# Editing a minibinder against a DUF3052 protein

The target was a DUF3052 domain-containing protein from Aeromicrobium. Its binding site consisted mostly of loops, where acidic side chains and exposed backbone lay among small hydrophobic patches.

Target sequence: MSTDVTNAEKLRISDGFVVWVIGTTVEETSLLDPMPEGAEMIETRDEEEPEPVDAAILFADERTQLADSFDEVLPQLGSIPVVWVAFPVHDDQIGEDAIQELVADYGWYAVESILLDDSFAALRIEQE

Starting binder sequence: MSFDEAHRLNLEARAAYRALKQHIKENGGSPAQRARLEELKALFFLRYDQFKVAFAEFERANQ

A model of the two together, with the target as the first chain:
């Protein structure tokens, strides 16, 4: 019997959370299934009147791509209570140390590291 | 306020705001309904800010 703890639970996602996913593919968004009751993923925010979000997950597969995503969304991240960078754990051009170095340049730092499954890990980051 | 209470209030305010927003999108809205939507939006954002404070306190207590 596999564990009952879902990836969403490991990521601190609760019932009804709006989760902003950034830099993902369709395949990567399935990583969050099953979501808690009433929780939702959004890939874009309403440009006219964006609703607040409860969590953001930046999916990274290489350093340049992550930096570009971070530059784009940085003004919005400080107001979000839960922020993660998710990344592949094997044969990857990006790893935990590179992510920590990158976010530190923006005044952010890693506060928690978790494994989502055999293929993905995540770092929770906070602004100094 | 506790995290659970702040969370529930935030979800309730969001639901009320979204319901009227969707109704106006589908049916058009009177000036009164649009004014009401702005009131519901303000309440939702207030509850969201309260939720963020409660969540931060909850997280700090559990670190």
């Amino acid at each position: 019997m596999s564990t009952d703890v879902t990836n969403a639970e490991k990521l601190r996602i609760s019932d009804g959370f709006v989760v902003w996913v950034i830099g993902t593919t369709v395949e990567e968004t399935s990583l969050l299934d099953p979501m808690p009751e009433g929780a939702e993923m959004i890939e874009t925010r309403d440009e006219e009147e964006p609703e607040p979000v409860d969590a953001a997950i930046l999916f990274a597969d290489e350093r340049t791509q992550l930096a570009d995503s971070f530059d784009e969304v940085l003004p919005q991240l400080g107001s979000i209570p839960v922020v993660w960078v998710a990344f592949p754990v094997h044969d990857d051009q990006i790893g935990e140390d590179a992510i920590q170095e990158l976010v530190a340049d923006y005044g952010w730092y890693a506060v928690e590291s978790i494994l989502l499954d055999d293929s993905f890990a995540a770092l929770r980051i906070e602004q100094e | 306020m506790s995290f659970d209470e702040a969370h529930r209030l935030n979800l309730e305010a969001r639901a009320a705001y979204r319901a009227l927003k969707q109704h106006i999108k589908e049916n058009g809205g009177s000036p009164a309904q649009r004014a009401r939507l702005e009131e519901l939006k303000a309440l939702f954002f207030l509850r969201y800010d309260q939720f963020k404070v409660a969540f931060a306190e909850f997280e700090r207590a559990n670190q």

The 63-residue binder met this site with two helices. Helix 1 ran past target D15 to V18, while helix 2 covered target P52, V53 and S79 to V82. All structures and effects on binding were computed with a model of the interface, and none was measured. Each mutant was made from, and compared with, the best design so far, called the working design. Residues belong to the binder unless identified as the target's.

## Mutant 1: Y48I/E59Q

On helix 2, Y48 rested against target P52 and V53 and hydrogen-bonded to the target backbone at V53 and S79, while E59 formed a salt bridge with target R12. The calculation strongly disfavored the pair of edits.

No reliable binding pose emerged. Isoleucine has no hydrogen-bonding side chain and glutamine has no charge, so either loss could have mattered.

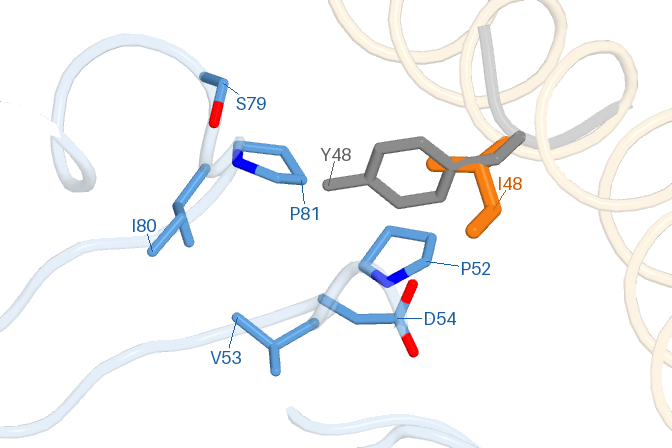
Y48I overlaid on the earlier pose near target P52, V53 and S79, with the old side chain gray, the new one orange and target residues blue. Each close-up shows one of several predicted models, with close polar atoms joined by dashes; the description keeps to bonds found in a majority of the models.

## Mutant 2: R14Q

R14, on helix 1, formed a salt bridge with target D54, hydrogen-bonded to the backbone of target G16 and leaned on target V18. Glutamine here was expected to hurt badly.

The model could no longer place the binder with confidence. Arginine's charge and reach probably both suited this acidic site, and the shorter, neutral glutamine matched neither.

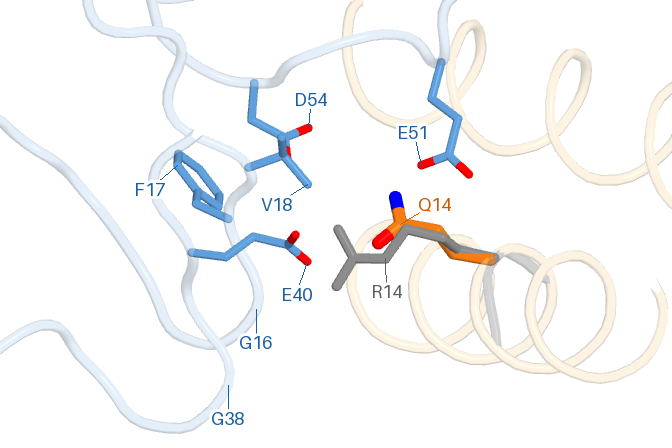
R14Q overlaid on the earlier pose beside target G16, V18 and D54.

## Mutant 3: R14Q/K52Q

The same edit to R14 was paired with one to K52, a helix 2 residue that touched target P81 and hydrogen-bonded to the backbone of target S79. This mutant was heavily disfavored.

Its pose was uncertain. Because R14Q was so damaging alone, the result said little about K52Q.

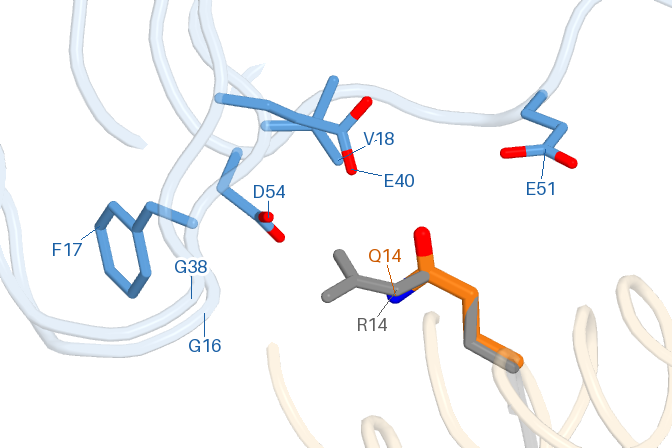
R14Q from the double mutant, overlaid on the earlier pose near target G16, V18 and D54.

## Mutant 4: R14N/E38Y

Asparagine replaced R14, the partner of target D54, and tyrosine replaced E38, which sat on helix 2 near the like charge of target E49. Together they were expected to hurt considerably.

No dependable complex was predicted. Any relief of repulsion at position 38 was probably outweighed by the loss of arginine, although the tyrosine may have had its own cost.

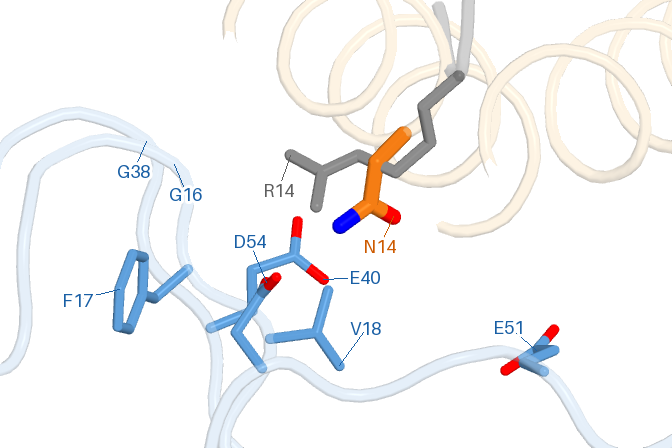
R14N with target G16, V18, E40 and D54.

## Mutant 5: H7Q/K52Q

H7, on helix 1, lay against target F17 and hydrogen-bonded to the backbone of target D15, while K52 contacted target S79 and P81. The calculation disfavored the two glutamines by a wide margin, leaving the starting sequence as the working design.

The binder's placement was unresolved. Glutamine can form hydrogen bonds, so the missing ring or positive charge may have been responsible.

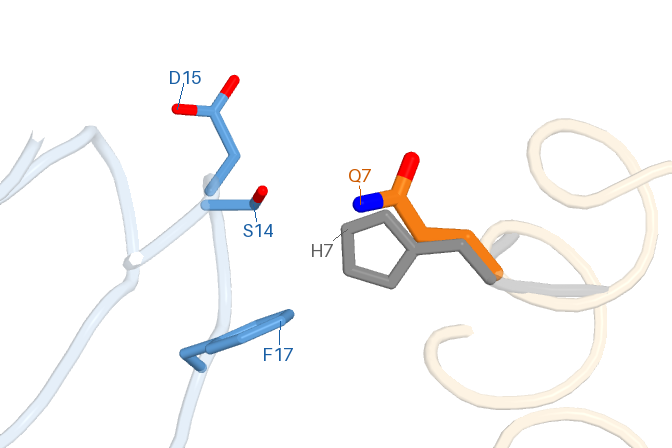
H7Q overlaid on the earlier pose near target S14, D15 and F17.

## Mutant 6: Y48H

Histidine replaced the tyrosine that covered target P52 and V53 and reached the backbone of target S79. The calculation favored this edit, and it entered the working design.

H48 kept the packing and the backbone hydrogen bond to target V53. It gave up the bond to target S79, but touched target P81 and hydrogen-bonded to target D54. N10 also gained a bond to target D54, and K52 switched its backbone bond from target S79 to G78. A compact, polar ring apparently suited a spot where prolines bordered a carboxylate.

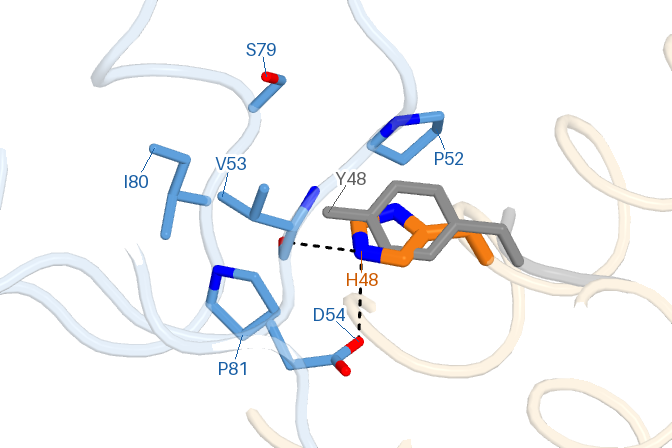
Y48H among target P52, V53, D54 and P81.

## Mutant 7: F44Y/H48F

F44, on helix 2, lay over target E51 and P52, and H48 hydrogen-bonded to target V53 and D54. Changing both was expected to hurt.

Y44 added a hydrogen bond to target E51, but F48 offered only packing. The bonds from N10 to target D54 and from K52 to target G78 also disappeared. The polar contacts lost around position 48 plausibly outweighed the gain at 44.

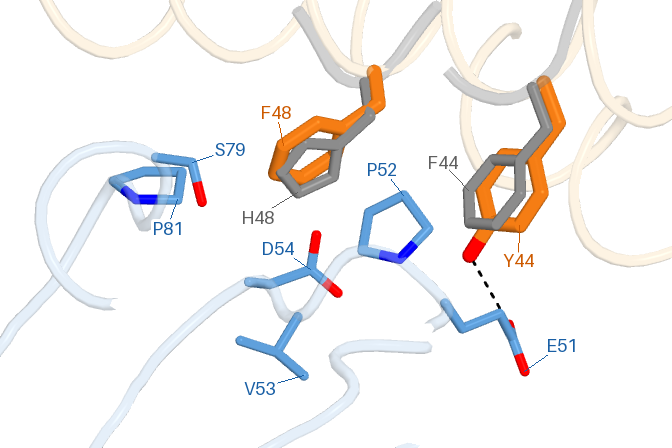
F44Y and H48F beside target E51, P52, V53 and D54.

## Mutant 8: N10H/L11H

Of these neighbors on helix 1, N10 hydrogen-bonded to target D54 and L11 rested on target G16. The two histidines were strongly disfavored.

H10 still bonded to target D54, but H48 no longer did. H11 only grazed target G16, and H7 lost its packing against target F17. The new rings may have fitted poorly and disturbed the contacts around them.

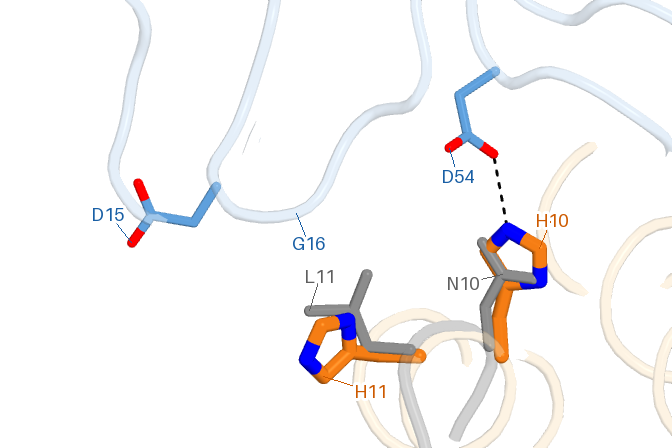
N10H and L11H with target D15, G16 and D54.

## Mutant 9: H7N/K52R

H7 contacted target S14, D15 and F17, while K52 bonded to the backbone of target G78 and lay along target S79 and P81. The calculation disfavored this combination.

The binder shifted, leaving N7 with only glancing contacts. R52 bonded to the target backbone at V53 and S79 and formed a salt bridge with target D54, which lost its links to R14 and N10. The new arginine may have competed with those established partners.

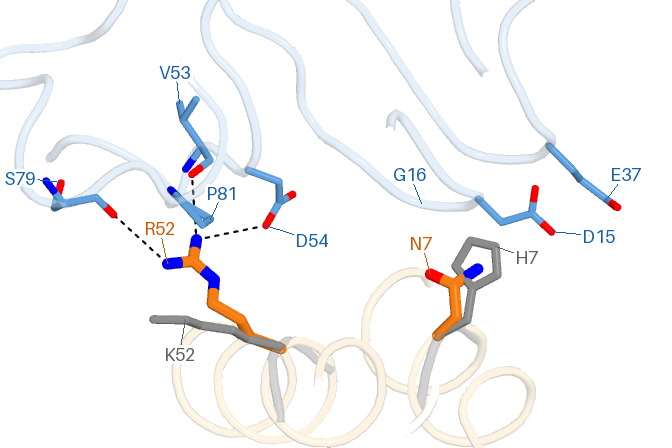
H7N and K52R near target D15, D54 and S79, with the old binder overlaid on the new pose.

## Mutant 10: L11V/F44L

Smaller hydrophobic residues replaced L11, which touched target G16, and F44, which covered target E51 and P52. The pair was expected to help, and both edits were carried forward.

V11 still met target G16, and L44 kept target P52. Target E51 now packed against R18 instead, and H7 gained packing with target D15. Less bulk may have let the helices settle more comfortably, though neither edit was tested alone.

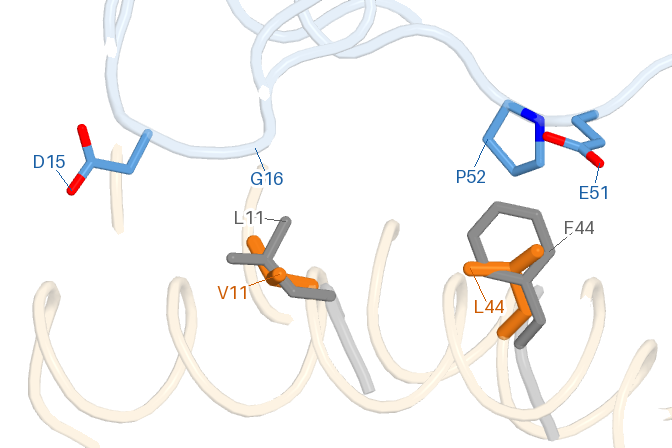
L11V and F44L with target G16, E51 and P52.

## Mutant 11: R14Q/K21N

R14 still engaged target G16, V18 and D54, whereas K21, farther along helix 1, only brushed target E49. These edits were expected to hurt severely.

The model found no convincing pose. Given mutant 2, removing the arginine was the likeliest cause.

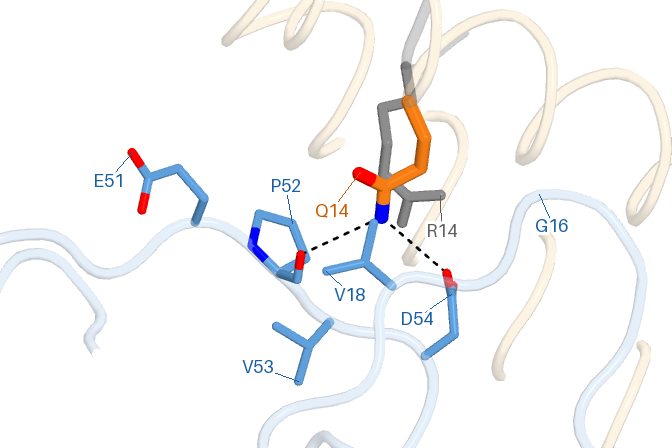
R14Q near target G16, V18, P52 and D54.

## Mutant 12: H48F/K52R

H48 hydrogen-bonded to target V53 and D54, and K52 to the backbone of target G78. Replacing them was sharply disfavored by the calculation.

F48 and R52 both packed against target S79 and P81, but neither made a hydrogen bond, and F55 lost contact with target R12. Packing alone seemed a poor substitute along these polar loops.

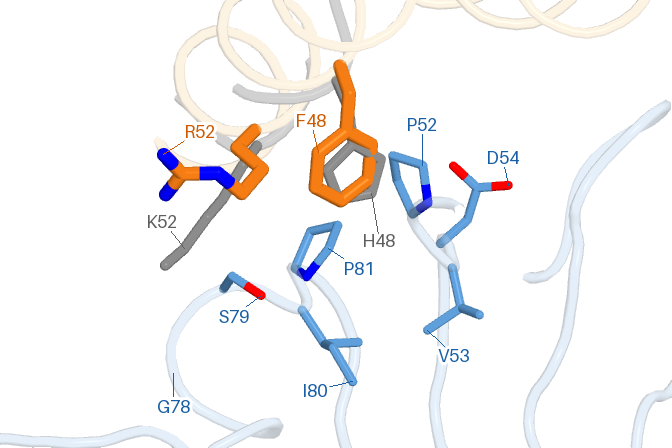
H48F and K52R among target V53, D54, G78, S79 and P81.

## Mutant 13: L44F/H48F

Phenylalanine replaced both L44, which sat on target P52, and H48, which bonded to target V53 and D54. The mutant was expected to hurt a great deal.

Its pose was too uncertain to interpret. Every mutant containing H48F had fared poorly, suggesting that histidine's polar atoms mattered, although each also carried a second edit.

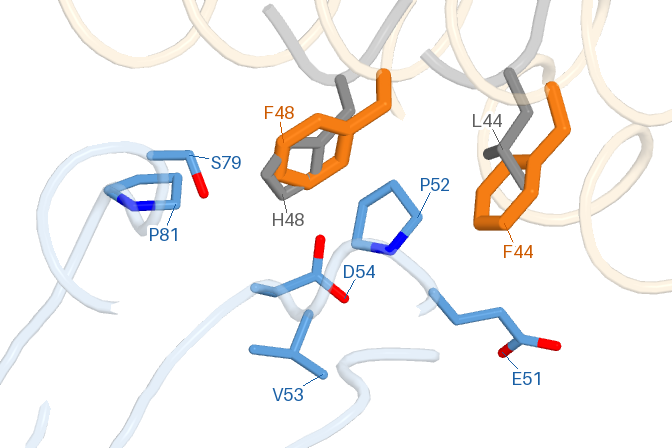
L44F and H48F beside target E51, P52, V53 and D54.

## Mutant 14: F51R

F51, on helix 2, nestled against target F17 and P81. The calculation strongly disfavored arginine in its place.

No trustworthy pose remained. Although the site was acidic overall, this patch was hydrophobic, and burying a charge there was probably costly.

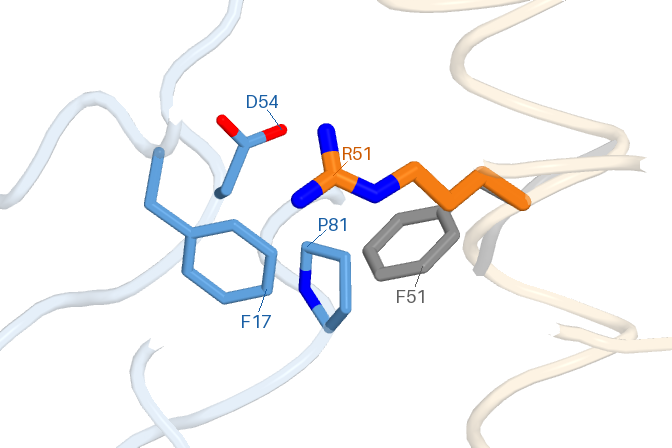
F51R overlaid on the earlier pose near target F17, D54 and P81.

## Mutant 15: F51M/F58R

Methionine replaced F51 against target F17 and P81, and arginine replaced F58, a helix 2 residue with no consistent target contact. The calculation favored the pair, which joined the working design.

M51 packed against target F17 and D54, F3 reached target F17, and H7 reached target S14. R14 gained a salt bridge with target E51, although its bond to target G16 and some packing by V11 and F55 were lost. Flexible, nonpolar methionine may have fitted the patch well. R58 lay near the like charge of target R12, which did not explain the gain.

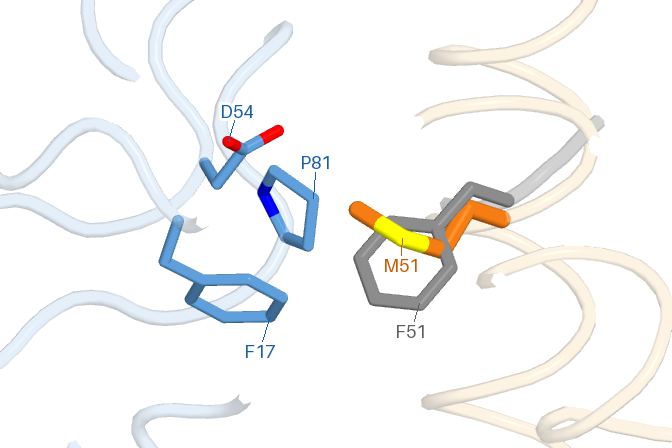
F51M with target F17, D54 and P81.

## Mutant 16: M1P/H7N

M1, in the loop at the binder's start, made no lasting target contact. H7 lay against target S14, D15 and F17 and bonded to the backbone of target D15. The edits were expected to help, and both were kept.

N7 preserved that bond and the contact with target F17, while P1 stayed off the interface. F3 picked up target S14, V11 and R14 regained target G16, and R58 no longer sat close to target R12. R14 lost its bridge to target E51. The smaller asparagine may have eased helix 1 against the loop, but mutant 9 suggested that any benefit depended on context, and a role for P1 could not be excluded.

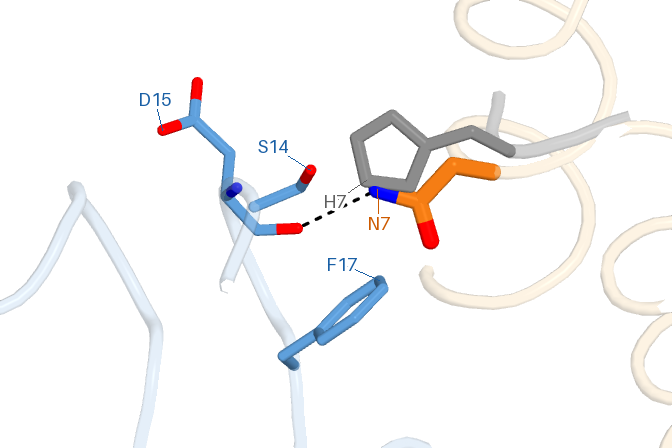
H7N beside target S14, D15 and F17.

## Mutant 17: F45M

F45, on helix 2, rested on target P52. Methionine was expected to make little difference, so the working design kept phenylalanine.

M45 made the same contact, suggesting that either nonpolar side chain could cover the proline. R14 lost its backbone bond to target G16 without evident cost.

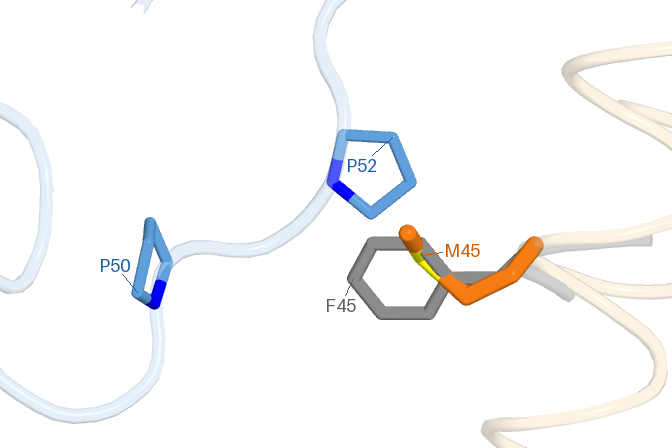
F45M with target P50 and P52.

## The resulting design

The best design was mutant 16, carrying M1P/H7N/L11V/F44L/Y48H/F51M/F58R. The calculation favored it strongly over the start, and its interface was predicted with confidence.

Final binder sequence: PSFDEANRLNVEARAAYRALKQHIKENGGSPAQRARLEELKALLFLRHDQMKVAFAERERANQ

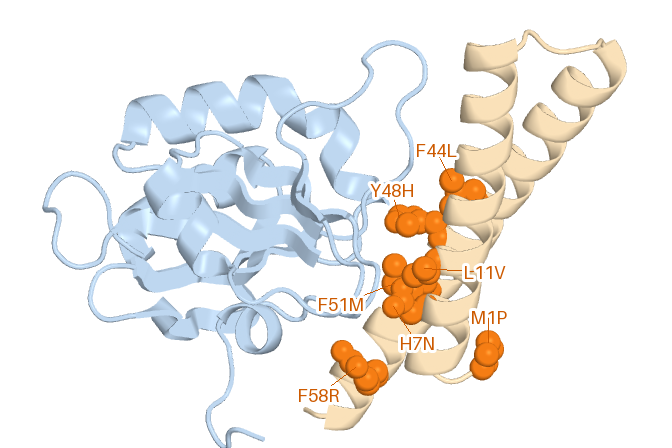
The whole final complex, with the target pale blue, the binder pale orange and side chains that differ from the start as orange spheres.

## What this target wants from a binder

The predictions favored a polar cluster around target D54, made of a long, positive arginine at 14, a hydrogen-bonding histidine at 48 and an asparagine at 10. On either side, N7 and K52 bonded to the target backbone at D15 and G78. Salt bridges lined the rim, joining R18 to target E40 and E51, K41 to target E49, and E59 to target R12 and R124.

For packing, the favored designs used nonpolar side chains of modest size: valine at 11 against target G16, leucine at 44 against target P52, and methionine at 51 against target F17 and P81, though each arrived with a second edit. Position 45 accepted phenylalanine or methionine.

The predictions argued most clearly against swapping R14 for a shorter, neutral residue and against placing arginine at 51. Paired edits also cautioned against a purely hydrophobic residue at 48, histidines at 10 and 11, and glutamine or arginine in place of K52.